# Side-chain changes in a nanobody against fructose 1,6-bisphosphatase

The target was fructose 1,6-bisphosphatase from Paenibacillus, possibly one domain of it, and the binder was a 117-residue nanobody. All structures, and all gains, losses and neutral results, were computational estimates rather than measurements.

Target sequence: MRLGLIRHGRTDWNALGKIQGQTDIALNAEGIRQAHALAARLSNEEMRWDGIVTSDLSRARETGRIIAQKLGIPLLPPDSRLRERYYGAIEGTTDAERMEKWGPDWRKSDSGQETDEAVRSRALSFVEEAASSPTNPNILAVTHGSLLAQLMQAMCSNLEDKPIVNMSFSVMERVDQDWKPLLHNCALHLEQPHAGRH

Starting design: QVQLQESGGGLVQPGGSLRLSCAASGFTLSSYSNRWYRQAPGEEREFVAFILRNGSYINYADSVKGRFTISRDNGKNTLYLQMNSLKPEDTAVYFCVASLFFEPASWGQGTQVTVSS

The two are predicted to dock like this:
Amino acid sequence: MRLGLIRHGRTDWNALGKIQGQTDIALNAEGIRQAHALAARLSNEEMRWDGIVTSDLSRARETGRIIAQKLGIPLLPPDSRLRERYYGAIEGTTDAERMEKWGPDWRKSDSGQETDEAVRSRALSFVEEAASSPTNPNILAVTHGSLLAQLMQAMCSNLEDKPIVNMSFSVMERVDQDWKPLLHNCALHLEQPHAGRH
Amino acid sequence: QVQLQESGGGLVQPGGSLRLSCAASGFTLSSYSNRWYRQAPGEEREFVAFILRNGSYINYADSVKGRFTISRDNGKNTLYLQMNSLKPEDTAVYFCVASLFFEPASWGQGTQVTVSS
Repeated sequence: MRLGLIRHGRTDWNALGKIQGQTDIALNAEGIRQAHALAARLSNEEMRWDGIVTSDLSRARETGRIIAQKLGIPLLPPDSRLRERYYGAIEGTTDAERMEKWGPDWRKSDSGQETDEAVRSRALSFVEEAASSPTNPNILAVTHGSLLAQLMQAMCSNLEDKPIVNMSFSVMERVDQDWKPLLHNCALHLEQPHAGRH
Repeated sequence: QVQLQESGGGLVQPGGSLRLSCAASGFTLSSYSNRWYRQAPGEEREFVAFILRNGSYINYADSVKGRFTISRDNGKNTLYLQMNSLKPEDTAVYFCVASLFFEPASWGQGTQVTVSS
């Protein structure tokens, strides 16, 4: 089976550098265009997808809805295990505000945020459930940057440690008990439609 | 033949407690992920609680966190929902569900919970 992992499209808080966490911020106009760009890419590829699941946060849900509609595949019930990391008191802050209030060690502050282990555990529980299906469906999952970083590192230890970009597309293939990356953090669909395929 | 049978519903005052049971027959409950859903009259079904087939992960809807506890007794092939600090908005028919991700789910018939003074 294959898992297609997608970071939702751009929001105004992405543009402003504000940590979103589980604050429910909608896609902006660019984010909607990005979702359509990936949807168009996927509709022209020969790989078939059997369904799409999303985080229950609106930015992920709307991204998934756009893709499901273009591909003509089921939009499955949302799954809160795919939510972004809960960041607690630091949600809604810019880098400058975090530096002023907590200094350079703000990531270590006791803000009520989820640990890496907590994010990884719920993300892996989703993957375990998906991988248990005897029909081996190919599933798209729309989720968030911090979750994807934890999940993909746990699934495959050899991945390049780069920021997961908005509307990135990654593909993991189940081989025996392991996951093999077929595609990682790809954003070619955002550069130019149909030009200079990579 | 796969069957799920809920029990333990009833009428309870606000702040009270109930324990729902869901007995499985014809299959092993722990070979599947298990969920509780609820449905109030005129509403869509709402997710309540989840336990992964191997028991290693549990999840709750935000509306019930800290008040409800899902558990499973594999020896009795039975799923439970302990409901504490009940509120009128918890009034619904409660369903247990067993499924493997993309596969057809097995549903119980439901048990009524009514929270009223």

Numbering was sequential along each chain, not by an antibody scheme. The starting design sat across the target helix spanning Ser121 to Ser132. In CDR1, binder Ser33 hydrogen-bonded to target Glu129, and Arg35 formed a salt bridge with it. In CDR2, binder Leu52 and Tyr57 lay along the helix, while Phe50 and Tyr57 met target Arg81. In CDR3, binder Phe101 covered target Phe126, Glu129, Ala130 and Ile139, Phe102 reached toward target Leu76 and Pro137, and Glu103 hydrogen-bonded to target Ser133 and Thr135.

Each mutant was compared with the baseline, the best design up to that point.

## 1. L100Q

Our model suggested that L100Q greatly hindered recognition of the target. The binder's CDR3 Leu100 had only grazed target Ser132 and Pro134, yet the glutamine mutant had no reliable pose. A flexible polar amide may have suited this spot or the loop's shape poorly, though such faint contacts hardly explained the loss.

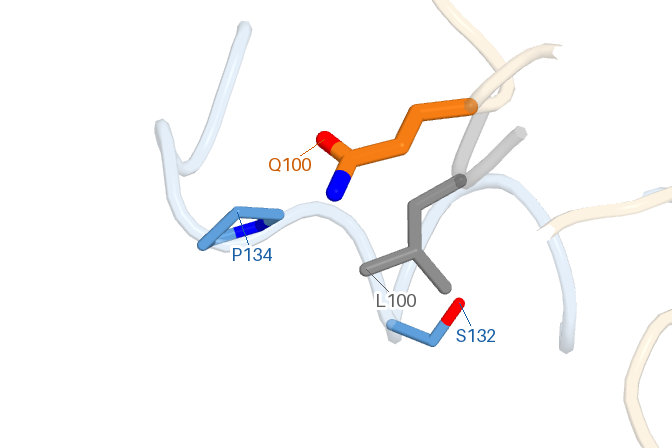
L100Q near target Ser132 and Pro134, with the old side chain gray, the new one orange and target residues blue. In every panel, a dashed line is a polar contact in that particular model; some don't hold up in repeat predictions, and the text doesn't count them.

## 2. S56W and F101I

After S56W and F101I, the binder was predicted to bind tighter. In CDR2, Ser56 had made no lasting contact, whereas tryptophan lay against target Ser121, Leu124, Ser125 and Glu128. In CDR3, Ile101 kept the phenylalanine's contacts with target Phe126, Glu129 and Ala130, gave up Ile139 and added a backbone hydrogen bond to Glu129.

Elsewhere, binder Phe50 left target Glu129, Arg53 lost a salt bridge to target Glu128, and Asn59 lost a hydrogen bond to target Ser80. Covering more helix with a broad ring plausibly helped, but neither change was isolated. Both entered the baseline.

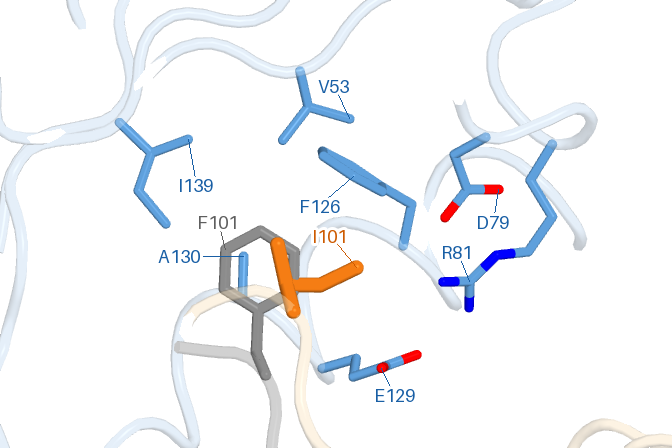
F101I with target Phe126, Glu129, Ala130 and Ile139.

## 3. Y57F and L100I

With Y57F and L100I, the binder ended up binding far worse in the model. Tyr57 had rested on target Ser121, Arg122 and Ser125, and Leu100 on Ser132. No dependable pose remained. Removing a hydroxyl beside polar residues or branching position 100 near the backbone could each have been responsible.

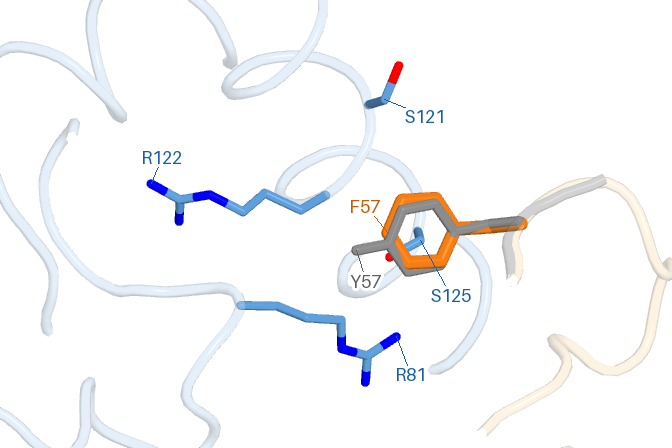
Y57F laid onto the baseline pose, with target Arg81, Ser121, Arg122 and Ser125.

## 4. R35H

The model suggested that R35H severely impaired recognition. Binder Arg35 had paired with target Glu129 despite lying near the like charge of target Arg81. The histidine mutant could not be placed with confidence, probably because a shorter, mostly neutral side chain could not sustain that salt bridge.

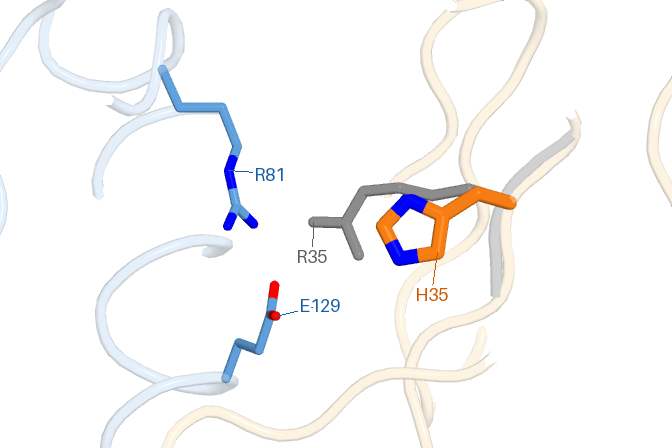
R35H laid onto the baseline pose, with target Arg81 and Glu129.

## 5. Y57L and F102Y

After Y57L and F102Y, predicted binding was much looser. Tyr57 had lain against the target helix, and Phe102 against target Asp50, Leu76 and Pro137. The mutant's position was uncertain. It had lost a ring at one site and gained a hydroxyl in a partly nonpolar patch at the other, and these effects could not be separated.

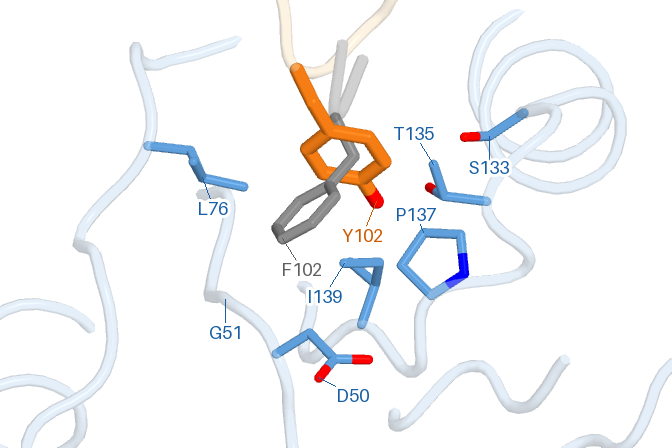
F102Y with target Asp50, Leu76, Pro137 and Ile139.

## 6. F102I

As for F102I, the binder was expected to bind about as well as before. Isoleucine touched target Asp50, Leu76 and Pro137, as phenylalanine had, suggesting that hydrophobic bulk sufficed here without a ring. The baseline kept Phe102.

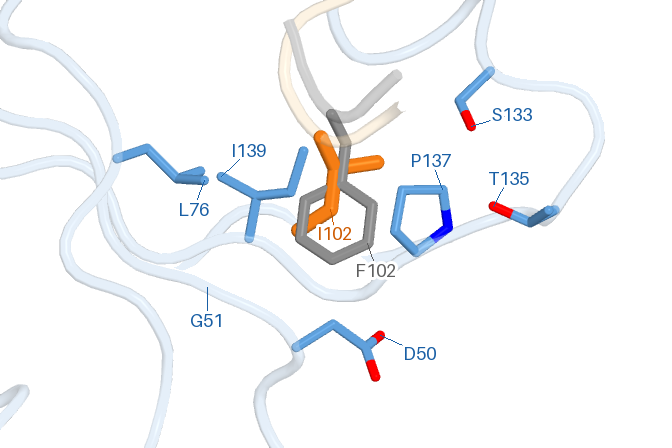
F102I among target Asp50, Leu76, Pro137 and Ile139.

## 7. R53S

Our model suggested that R53S hindered recognition. In the baseline, CDR2 Arg53 leaned on target Ser132 and hydrogen-bonded to it, whereas serine only brushed it. The long side chain apparently supplied useful reach to the end of the helix, and it stayed.

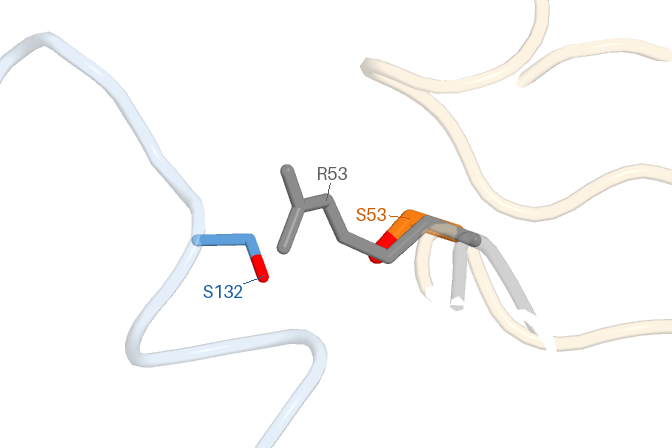
R53S beside target Ser132.

## 8. L52G and E103G

After L52G and E103G, computed binding weakened sharply. Leu52 had covered target Ser125 and Glu129, while Glu103 had hydrogen-bonded to target Ser133 and touched Pro134. No credible pose emerged. Glycine removed both side chains and probably loosened CDR2 and CDR3, though the share of each change was unknown.

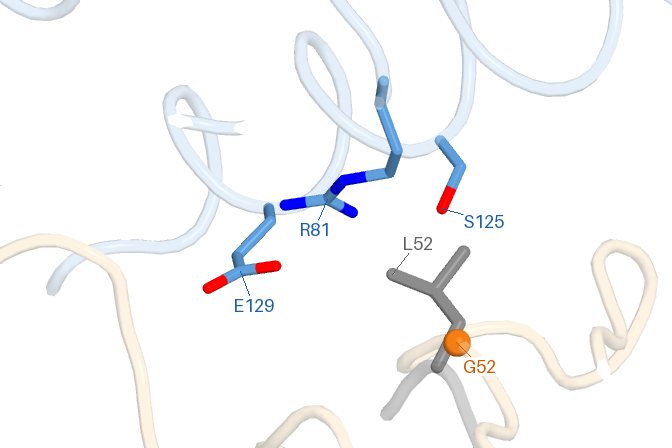
L52G with target Arg81, Ser125 and Glu129.

## 9. Y57I and L100M

With Y57I and L100M, the binder ended up a far poorer predicted partner. Tyr57 had met target Ser121, Arg122 and Ser125, and Leu100 had met Ser132, but the mutant found no clear placement. Isoleucine lacked tyrosine's flat face and hydroxyl, and methionine added flexibility. Either might have mattered.

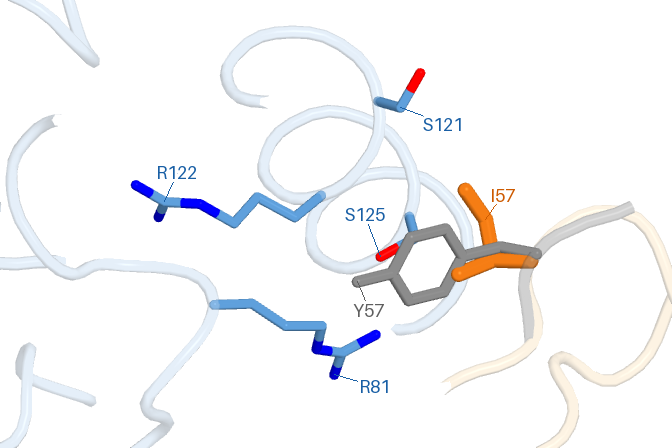
Y57I laid onto the baseline pose, with target Arg81, Ser121, Arg122 and Ser125.

## 10. L100V

The model indicated that L100V reduced recognition. Valine touched target Ser133 in place of Ser132, and neighbouring binder Ile101 lost its backbone hydrogen bond to target Glu129. The shorter side chain may have covered the end of the helix less well, and Leu100 was retained.

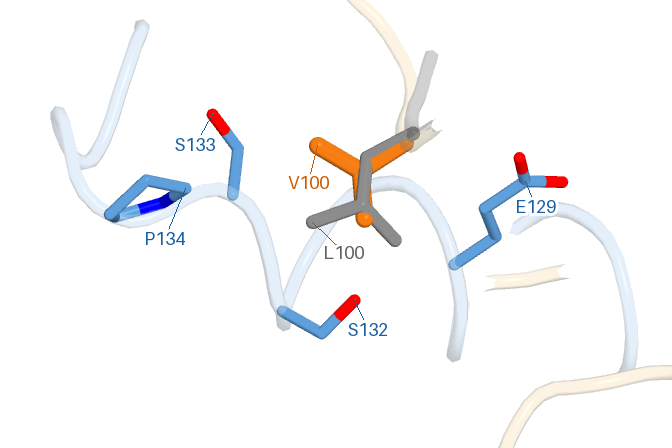
L100V with target Glu129, Ser132, Ser133 and Pro134.

## 11. F50E and L52M

After F50E and L52M, the binder was predicted to bind far more loosely. Binder Phe50 had lain against target Arg81, and Leu52 against Ser125 and Glu129. The mutant gave no trustworthy pose. Glutamate might have paired with Arg81, but it also brought negative charge near Glu129, and the methionine's effect remained unresolved.

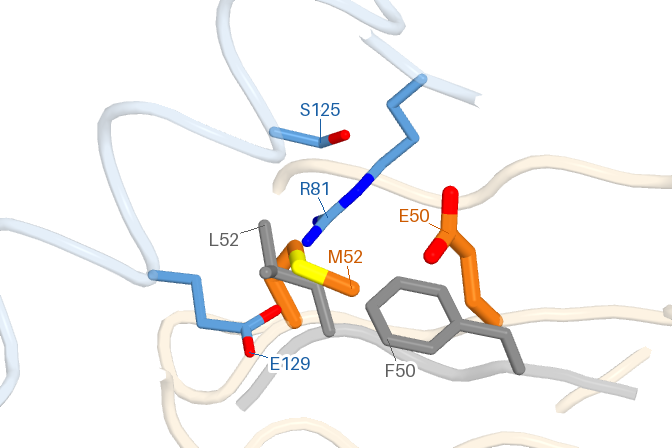
L52M and F50E with target Arg81, Ser125 and Glu129.

## 12. L52F and I101F

As for L52F and I101F, modelled binding ended up much worse. Leu52 and Ile101 had both touched target Glu129, with Ser125 and Phe126 as their respective neighbours, and the mutant did not settle convincingly. The starting design had accommodated Phe101, so crowding at position 52 was plausible but unproven.

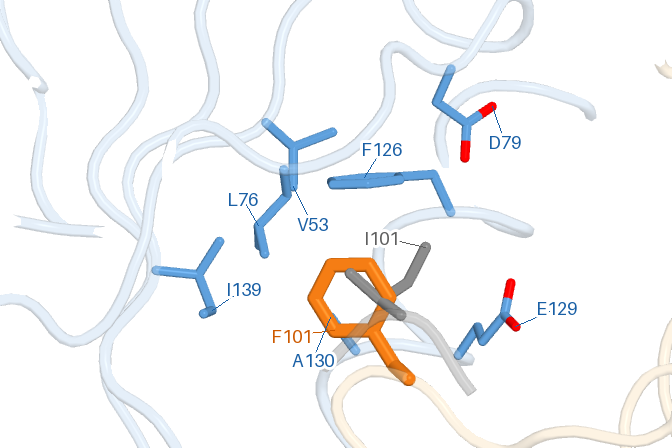
I101F with target Val53, Leu76, Phe126, Glu129, Ala130 and Ile139.

## 13. I101L

Our model suggested that I101L strongly hindered recognition. Leucine still touched target Phe126, Glu129 and Ala130, though without the backbone hydrogen bond to Glu129, and binder Phe102 gained contact with target Gly51 and Ile139. These modest shifts did not explain so large a drop. Isoleucine's branching may have mattered for local fit or loop shape.

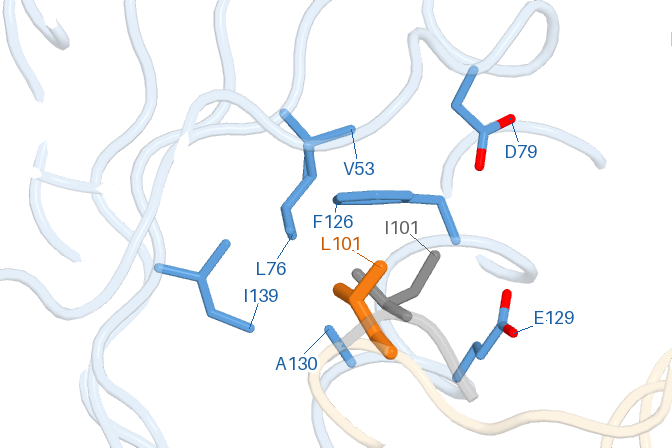
I101L among target Phe126, Glu129, Ala130 and Ile139.

## 14. R35Y and F50Y

After R35Y and F50Y, expected binding fell steeply. Arg35 had formed the salt bridge to target Glu129, and Phe50 had rested on target Arg81. The mutant's pose was unreliable. Losing the positive charge was a likely cause, consistent with R35H, so the extra hydroxyl at position 50 could not be judged.

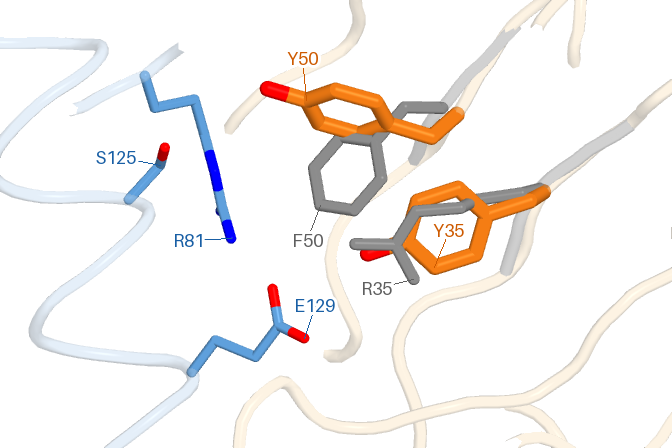
R35Y and F50Y laid onto the baseline pose, with target Arg81, Ser125 and Glu129.

## 15. W56T and I101F

With W56T and I101F, the binder ended up binding far worse in the prediction. Threonine made no persistent contact where tryptophan had covered target Ser121, Leu124, Ser125 and Glu128. Phe101 kept isoleucine's neighbours and added target Val53, Leu76 and Ile139, but lacked the backbone hydrogen bond to Glu129.

Binder Asn59 regained its hydrogen bond to target Ser80, and binder Asp62 its salt bridge to target Arg83. The interface thus resembled the starting one, which supported keeping Trp56 and Ile101 without separating their contributions.

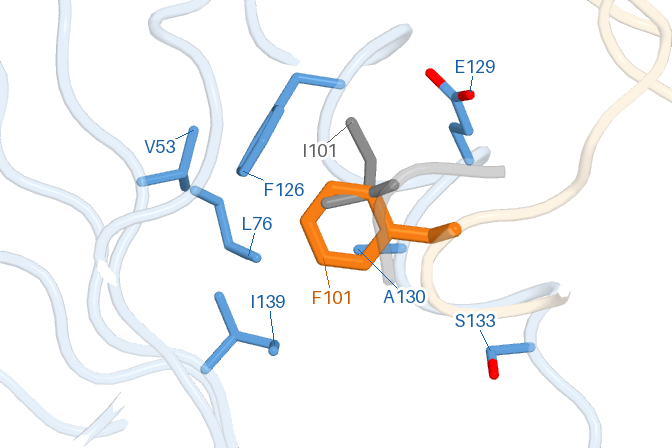
I101F beside target Val53, Leu76, Phe126, Glu129, Ala130 and Ile139.

## 16. I101E

The model suggested that I101E badly disrupted recognition. Ile101 had nestled against target Phe126, Glu129 and Ala130, and no convincing pose was found with glutamate. Burying a carboxylate against nonpolar residues, close to the negative Glu129, was probably costly.

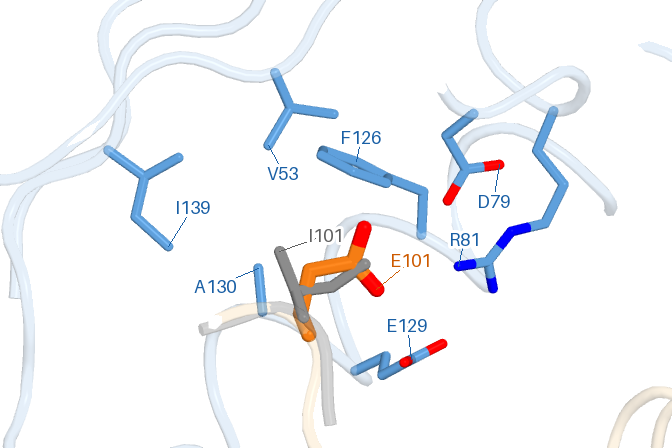
I101E laid onto the baseline pose, with target Asp79, Phe126, Glu129 and Ala130.

## 17. L100Y

After L100Y, the binder was predicted to bind tighter. Leucine had touched only target Ser132, whereas tyrosine extended over Ser132, Ser133 and Pro134. Its rigid, flat ring probably suited this turn out of the helix, since aromatic faces often stack well against proline.

Binder Arg53 lost its hydrogen bond to target Ser132, and Ile101 its backbone bond to target Glu129, so neither bond appeared essential. The change was carried forward.

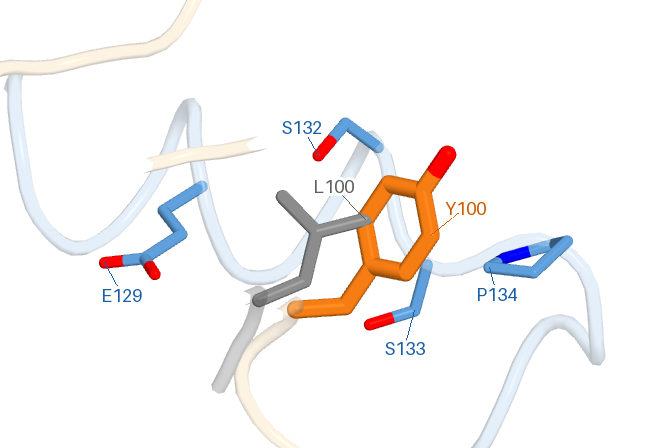
L100Y with target Glu129, Ser132, Ser133 and Pro134.

## What the predictions favored

The best design carried S56W, L100Y and F101I. It was predicted to bind far better than the start, with moderate confidence in its interface.

Final design: QVQLQESGGGLVQPGGSLRLSCAASGFTLSSYSNRWYRQAPGEEREFVAFILRNGWYINYADSVKGRFTISRDNGKNTLYLQMNSLKPEDTAVYFCVASYIFEPASWGQGTQVTVSS

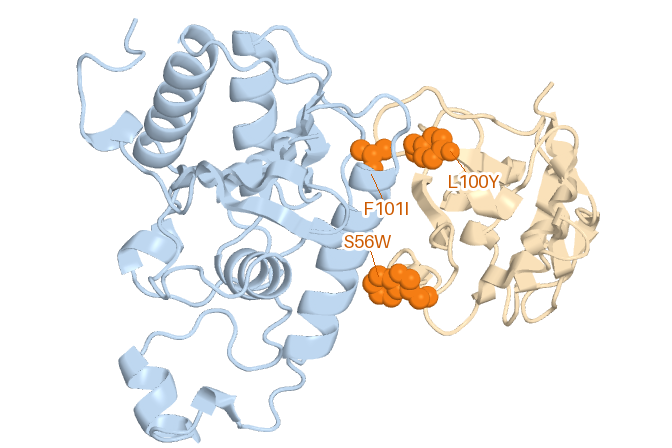
The whole final complex, with the target pale blue, the binder pale orange and the side chains that differ from the start as orange spheres.

The predictions favored broad coverage of the target helix, centred on Glu129. Binder Arg35 supplied a long, positive partner for that residue, with Ser33 hydrogen-bonding alongside. Large aromatics suited the flanks: binder Trp56 near target Leu124 and Glu128, to which it and binder Asn54 hydrogen-bonded in the final model, and binder Tyr100 over target Ser132 to Pro134.

Beside target Phe126 and Ala130, isoleucine was the preferred residue at binder position 101. Position 102 accepted either phenylalanine or isoleucine against target Leu76 and Pro137, and position 53 did better with arginine's reach than with serine. Binder Phe50, Leu52, Tyr57 and Glu103 were worth keeping, although they were only ever replaced alongside another change.

The predictions argued against removing the charge at position 35, placing glutamate or even leucine at 101, and using glutamine or valine at 100. Similar chemistry or extra contacts did not guarantee better predicted binding.